A binder for this site on ferrous iron transport protein A from Psychromonas has a mixed surface to cover. Small hydrophobic side chains and prolines lie beside positively charged arginines and the polar backbone of a strand, so the binder must bury nonpolar surface while leaving polar groups with partners or access to water.

Target sequence: MFLSDLKVGDSAYIINMSNMDVAIRKKLLNLGFLPNAKVDLLCVAPLGDPLAVVCANNRIALRKSLAQFILVKAEK

Starting minibinder, 75 residues: GPSADIERYEIPEADLRRAVRRGADPESVDRLFFYAQMLASLIRSGQRAPETVRAFREARRRLRRAGVDVRSIRP

Here is the predicted structure of the unmutated complex.
Amino acid sequence: MFLSDLKVGDSAYIINMSNMDVAIRKKLLNLGFLPNAKVDLLCVAPLGDPLAVVCANNRIALRKSLAQFILVKAEK
Amino acid sequence: GPSADIERYEIPEADLRRAVRRGADPESVDRLFFYAQMLASLIRSGQRAPETVRAFREARRRLRRAGVDVRSIRP
């Protein structure tokens, strides 16, 4: 599944981001979006985009257009 | 796209402590601060849908009532 499929209040573990633009992928890697890192979806903006996530103690706002390239395994 | 800057948002510790002293749940205030900052950033970038502006104003009002200094939360 992808991070864009995650429900508010749920967590997932990162598998990869291999189909993402290289420059953006490097930014996310530097923020701790590494294989097997835990990502929590805290909330979403009123129109459903962007997503407010926590990963590696960083509070990150992500567009769905990026989250759809982040492959994850749901915790539950 | 790359225009979606990936920003980290941290509530100042003094604001968090003040809100907790006033009886707020620390996780709820931290989450609300992040939410308000995310919405402010959207509005700065031009996304000013009525739903977004209304949610921002409500989140900012709730933070102010909790004792958080909202002057740094600007659209």

All structures and outcomes here are computed, and none rests on a binding measurement. Each trial makes substitutions in the baseline, the best binder so far, and is compared with it.

## Trial 1: F34Y/E51D

In binder helix 2, Phe34 rests against target Leu42, Ala52, Arg59 and Ile60, while Glu51 in helix 3 touches target Leu47. With F34Y/E51D, predicted binding is much weaker, and no reliable pose emerges. The added hydroxyl may be costly to bury, but the shortened acid could also contribute.

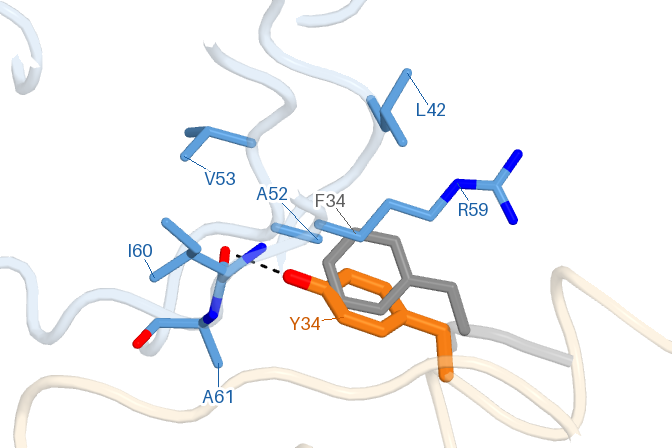
F34Y, with the old side chain in gray, the new one in orange, and target Leu42, Ala52, Arg59 and Ile60 among the residues in blue. Each close-up shows one of several predicted models, with close polar atoms joined by dashes; the discussion ignores those that don't recur across predictions.

## Trial 2: S45R

S45R replaces a helix 2 serine that has no consistent target contact. The variant is expected to be a much stronger binder and becomes the baseline. Binder Arg45 lies near target Arg63, where like charges would ordinarily repel, so the contacts do not explain the gain.

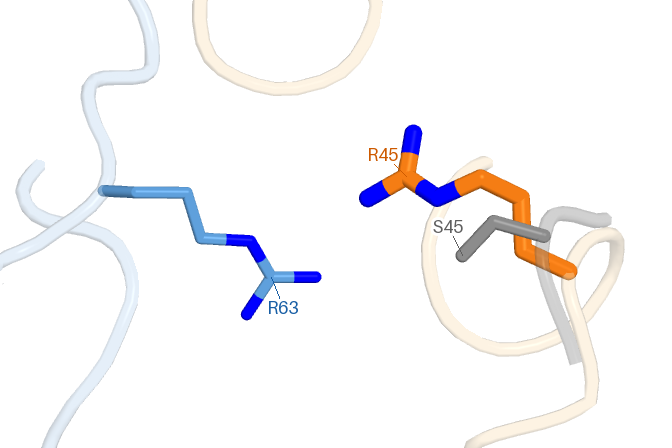
S45R beside target Arg63.

## Trial 3: A4E/Q47E

A4E/Q47E alters two binder loop residues: Ala4, which has no lasting contact, and Gln47, which hydrogen-bonds to target Arg63. The modelled interface improves, and both substitutions are kept. Binder Glu47 forms a salt bridge with that arginine, while Glu4 remains unengaged. The charge pair is the likelier cause, although neither change is tested alone.

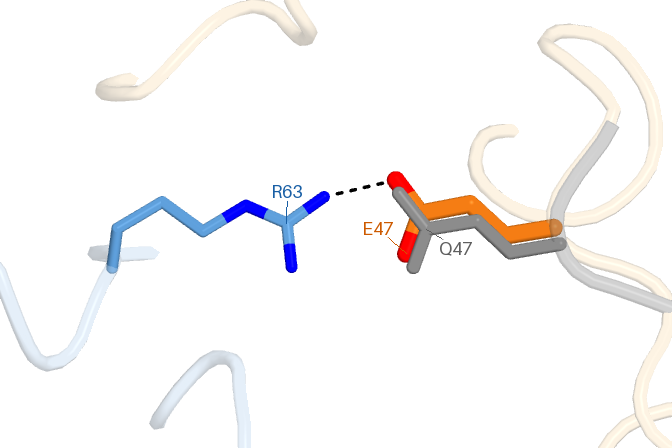
Q47E beside target Arg63.

## Trial 4: M38F

Binder Met38, in helix 2, fits among target Ala45, Pro50, Ala52 and Ala61. M38F is expected to reduce affinity sharply. The ring reaches target Cys43 but loses Ala61, and the pose shifts, breaking the backbone hydrogen bond between binder Asp5 and target Arg63. A rigid ring probably cannot fit where flexible methionine does.

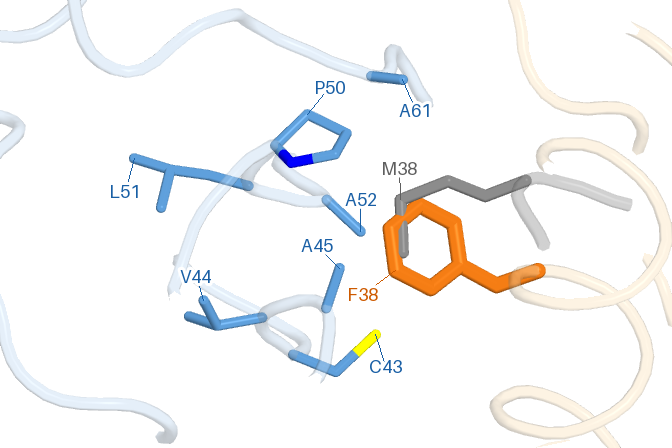
M38F among target Cys43, Ala45, Pro50, Ala52 and Ala61.

## Trial 5: F34L/E47H

F34L/E47H changes the ring lying across target Leu42, Ala52, Val53, Arg59 and Ile60, and the acid paired with target Arg63. Predicted binding is about the same, so the baseline stands. Leucine retains target Leu42, Ala52 and Arg59, while histidine only grazes target Arg63. Neither the ring nor the salt bridge seems indispensable, though opposing effects could cancel.

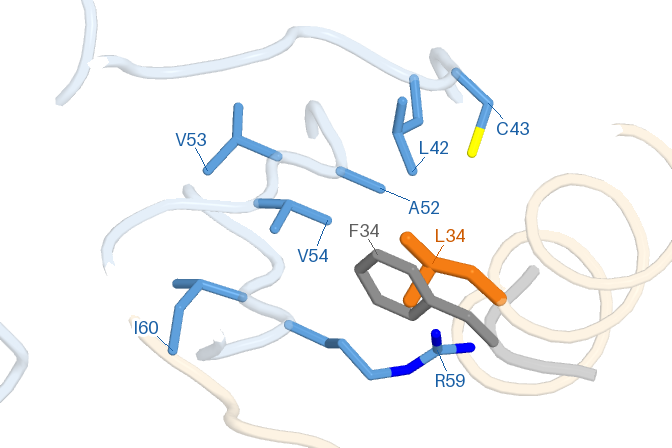
F34L near target Leu42, Ala52 and Arg59.

## Trial 6: D30E

Asp30 in binder helix 2 forms a salt bridge with target Arg59, and D30E lengthens it by one carbon. The modelled interface deteriorates. The bridge survives, but binder Ala55 loses contact with target Pro46, suggesting that accommodating the longer acid disturbs packing elsewhere.

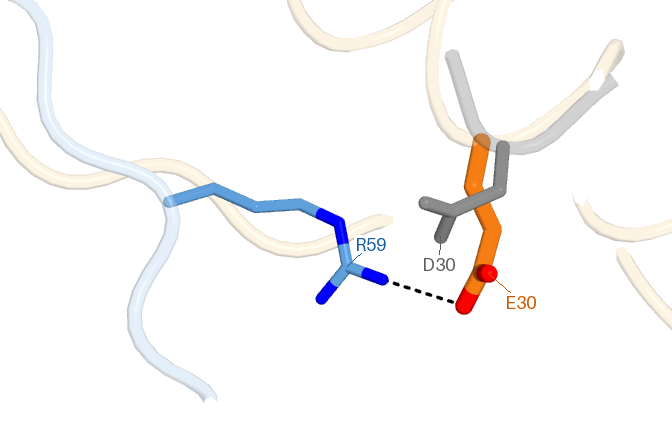
D30E beside target Arg59.

## Trial 7: F34D

F34D puts an acid in place of the binder ring that covers the patch around target Leu42 and Ala52. This variant is expected to be a far weaker binder, and it cannot be placed on the target with confidence. Stripping water from a carboxylate on a largely nonpolar surface probably costs more than nearby target Arg59 can repay.

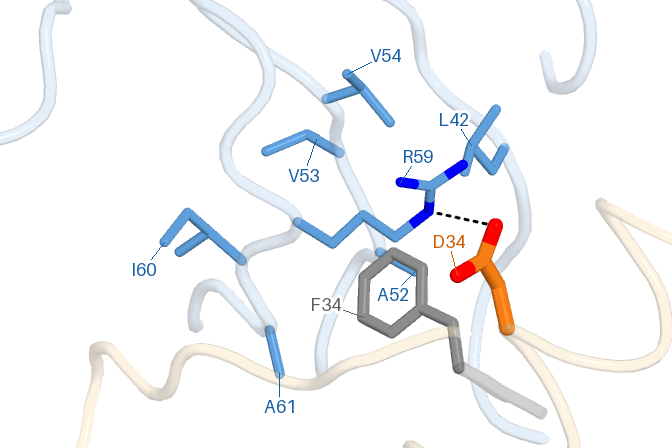
F34D with target Leu42, Ala52, Arg59 and Ile60.

## Trial 8: Y35F/L42D

Along binder helix 2, Tyr35 touches target Cys43, and the binder's Leu42 meets target Pro50. Predicted binding is weaker with Y35F/L42D. The phenylalanine moves to target Pro46 and the aspartate to target Leu47, while binder Phe34 loses much of its packing. A charge may suit the proline surface poorly, but the missing hydroxyl could matter too.

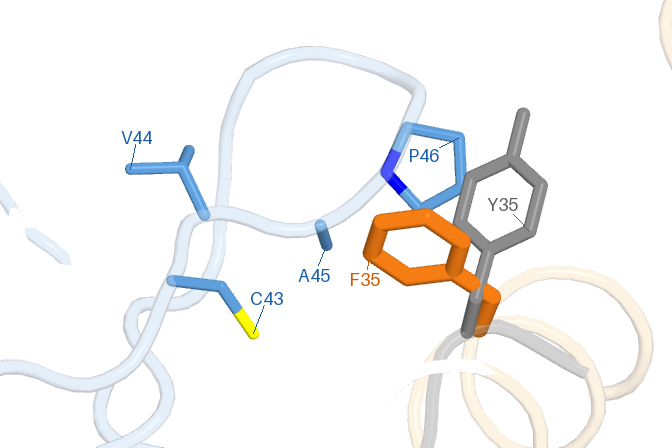
Y35F near target Cys43 and Pro46, with the old binder laid onto the new pose.

## Trial 9: E4G/D30Q

E4G/D30Q removes two binder acids, the unengaged Glu4 and the Asp30 that pairs with target Arg59. Together they are expected to reduce affinity. Glutamine hydrogen-bonds to that arginine, and glycine brushes target Arg63. Lost charge attraction, a floppier loop, or both could be responsible.

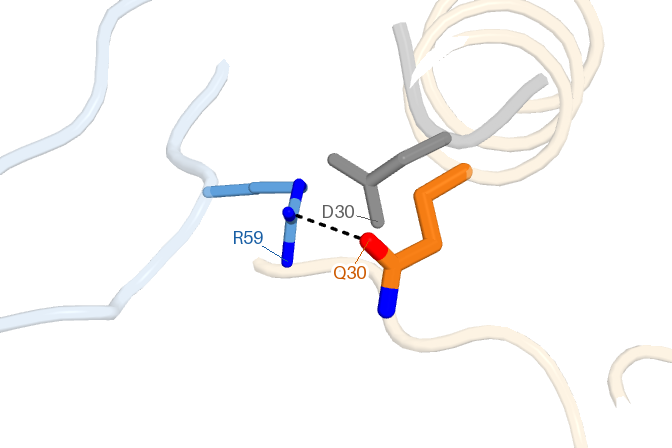
D30Q beside target Arg59.

## Trial 10: D30T/L42M

D30T/L42M replaces the binder's salt bridge partner for target Arg59 and the leucine on target Pro50. The modelled interface deteriorates markedly. Threonine touches the arginine without a polar bond, and methionine adds contact with target Ala45. Backbone hydrogen bonds from binder Asp5 and Tyr9 to target Arg63 and Arg59 disappear, which may outweigh the extra packing.

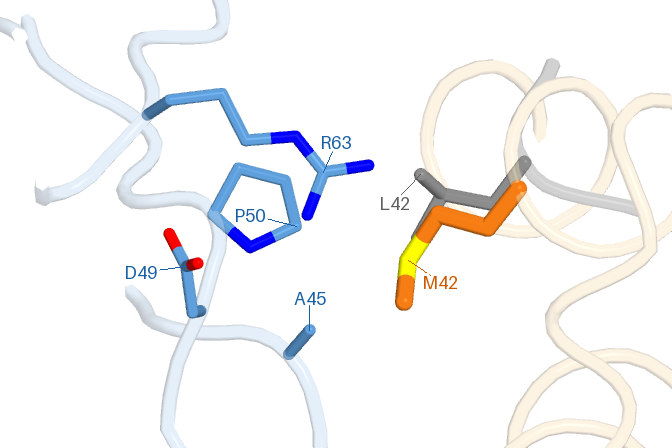
L42M near target Ala45, Asp49, Pro50 and Arg63.

## Trial 11: Y35N

Y35N exchanges the binder ring on target Cys43 for a small amide. Predicted binding is weaker. Asparagine still reaches the cysteine, while binder Leu39 slides from target Ala45 to Pro46. The smaller, more polar side chain probably covers this surface less well.

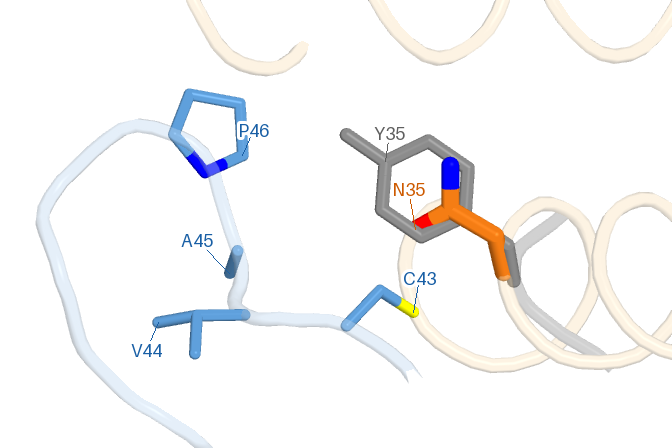
Y35N with target Cys43, Val44, Ala45 and Pro46.

## Trial 12: I11D/A49M

In the binder's loops, Ile11 makes marginal contact with target Arg59, and Ala49 sits against target Leu47. The I11D/A49M variant is expected to be a weaker binder. Aspartate gains a salt bridge to the arginine and methionine keeps the leucine contact, so the contacts leave this result unexplained.

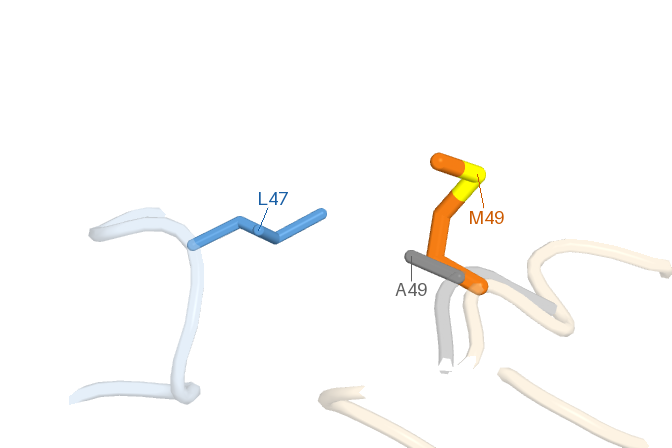
A49M beside target Leu47.

## Trial 13: E4I/E47L

E4I/E47L makes two binder glutamates hydrophobic, the first without a steady partner and the second paired with target Arg63. Predicted binding is much weaker. Isoleucine nestles among target Ile24, Leu28, Leu62 and Leu66, but the new leucine finds no partner. Target Arg63 loses both the salt bridge and its backbone bond to binder Asp5, losses that the added burial apparently cannot offset.

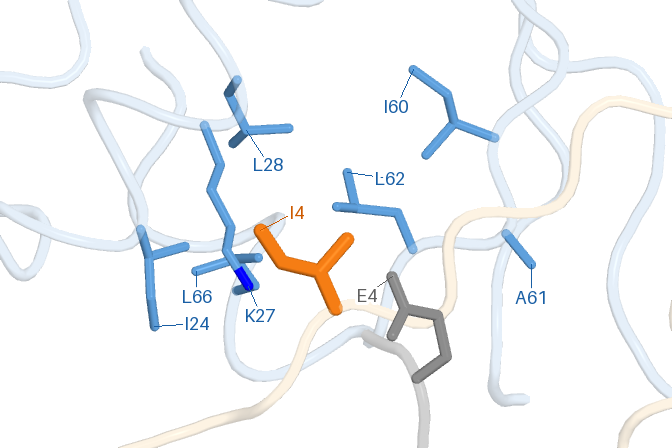
E4I among target Ile24, Leu28, Leu62 and Leu66, with the old binder laid onto the new pose.

## Trial 14: D30Q/F34V

Binder Asp30 and Phe34 sit one helical turn apart and both touch target Arg59, with the ring also covering the neighbouring hydrophobic patch. D30Q/F34V is expected to enhance affinity and is carried forward. Glutamine hydrogen-bonds to the arginine, and valine touches target Leu42 and Arg59. Binder Ile6, Tyr35 and Met38 gain contacts with target Leu62, Pro46 and Leu51 respectively, although the methionine leaves target Ala52.

The smaller valine may let the helix settle differently. Since D30Q also appears in the unfavorable pair of trial 9, glutamine cannot be assumed to help by itself.

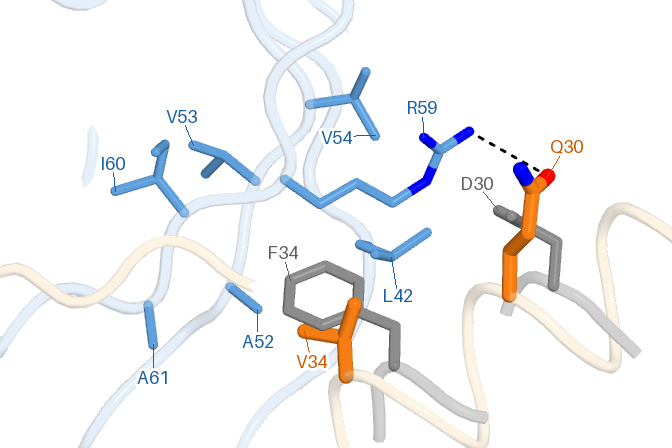
D30Q/F34V near target Leu42, Ala52 and Arg59.

## Trial 15: D5A/R45A

Binder loop residue Asp5 touches target Arg63 and Leu66 and bonds to that arginine's backbone, while binder Arg45 lies near its charge. With D5A/R45A, the modelled interface deteriorates. Binder Ala5 keeps the backbone bond and the leucine contact, but position 45 disengages. Given trial 2, removing the binder's arginine is a plausible cause.

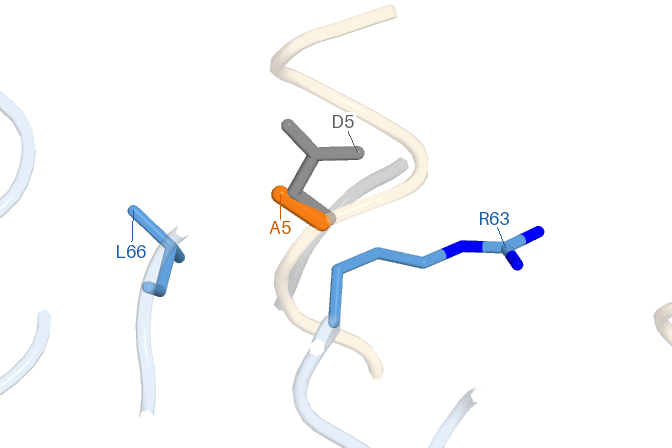
D5A with target Arg63 and Leu66.

## Trial 16: D5N/E7D

D5N/E7D alters the same Asp5, along with Glu7 in binder strand 1, whose backbone bonds to target Ala61. Predicted binding is essentially unchanged, and neither substitution is kept. Binder Asn5 makes only faint contacts, while Asp7 preserves its backbone bond, which plausibly depends little on side-chain length.

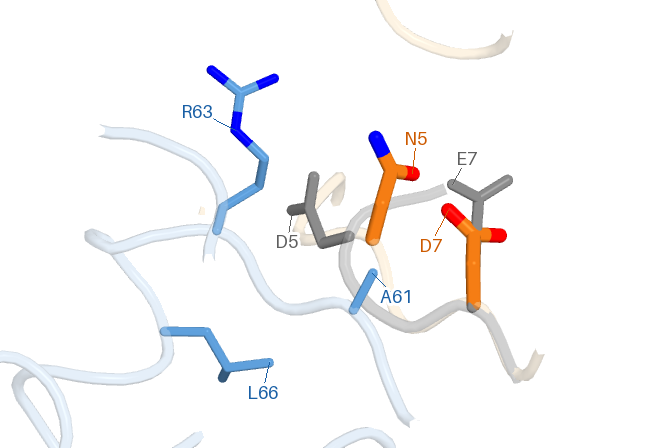
D5N/E7D near target Ala61, Arg63 and Leu66.

## Trial 17: M38F/L42Y

Binder Met38 now touches target Ala45, Pro50, Leu51 and Ala61, and binder Leu42 shares the proline. M38F/L42Y is expected to reduce affinity greatly. No dependable pose results, but crowding by aromatic rings would be consistent with M38F alone in trial 4.

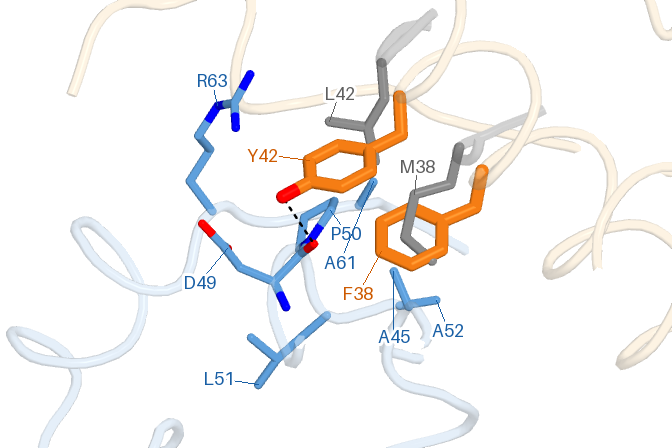
M38F/L42Y with target Ala45, Pro50, Leu51 and Ala61.

## Trial 18: E7I/A49I

E7I/A49I changes the binder strand residue bonded to target Ala61 and the loop alanine that now just skims target Leu47. The result is expected to be a weaker binder. The backbone bond persists and binder Ile49 meets the leucine, but binder Glu51 and Ala55 lose target Leu47 and Pro46. The added bulk may displace helix 3.

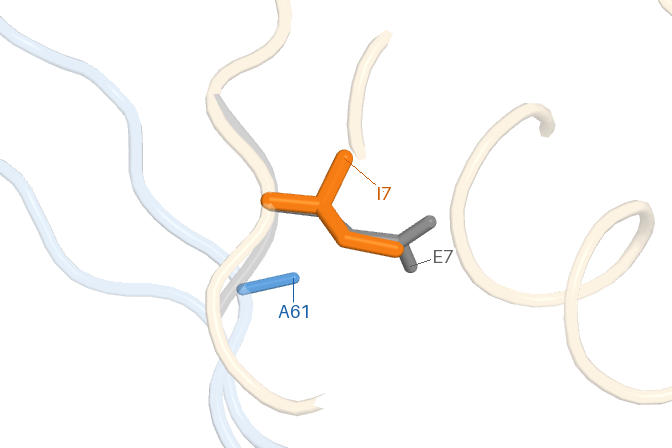
E7I beside target Ala61.

## Trial 19: L42V

L42V shortens the binder side chain resting on target Pro50. The modelled interface holds about level, and the baseline is retained. Valine still reaches the proline, suggesting that a smaller aliphatic group suffices here.

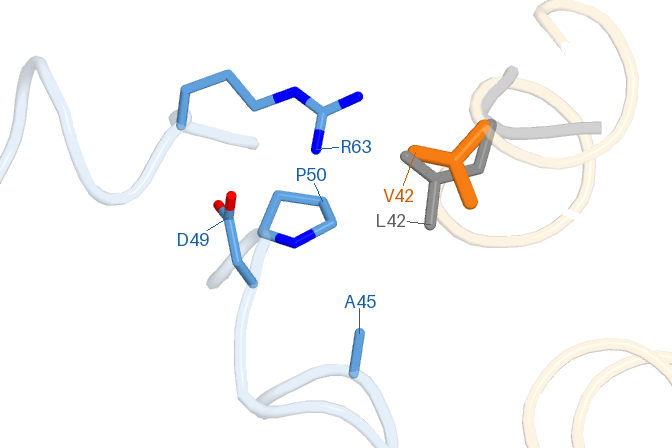
L42V near target Ala45 and Pro50.

## The resulting design

The best design comes from trial 14 and carries A4E/D30Q/F34V/S45R/Q47E. Its interface is modelled with confidence, and its predicted binding is much stronger than that of the start.

Final sequence: GPSEDIERYEIPEADLRRAVRRGADPESVQRLFVYAQMLASLIRRGERAPETVRAFREARRRLRRAGVDVRSIRP

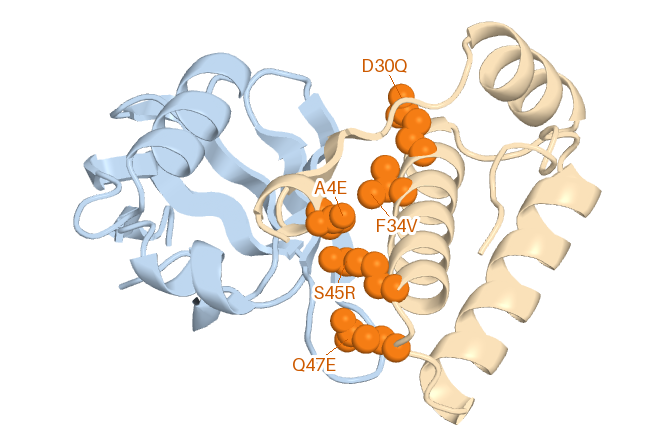
The final complex, with the target in pale blue, the binder in pale orange and side chains that differ from the start as orange spheres.

## What this target wants

The predictions favor a binder that pairs its backbone with the target's strand and lays a helix over the adjoining nonpolar surface. Binder residues 5, 7 and 9 make backbone hydrogen bonds with target Arg63, Ala61 and Arg59, while binder Ile6 lies against target Lys27, Leu28, Leu62 and Leu66. On binder helix 2, the favored side chains are a nonpolar one at 34, tyrosine at 35, flexible methionine at 38, and leucine or valine at 42.

Facing target Arg59, binder position 30 does best as a hydrogen-bonding glutamine in combination with Val34. Near target Arg63, the predictions favor binder Arg45, for reasons that remain unclear, and Glu47, which arrives together with Glu4.

They argue against an acid at binder position 34, phenylalanine at 38, and changes that buy hydrophobic contact at the expense of the existing backbone pairing and salt bridges. An added contact is not enough by itself, and has to be weighed against what the rest of the interface loses.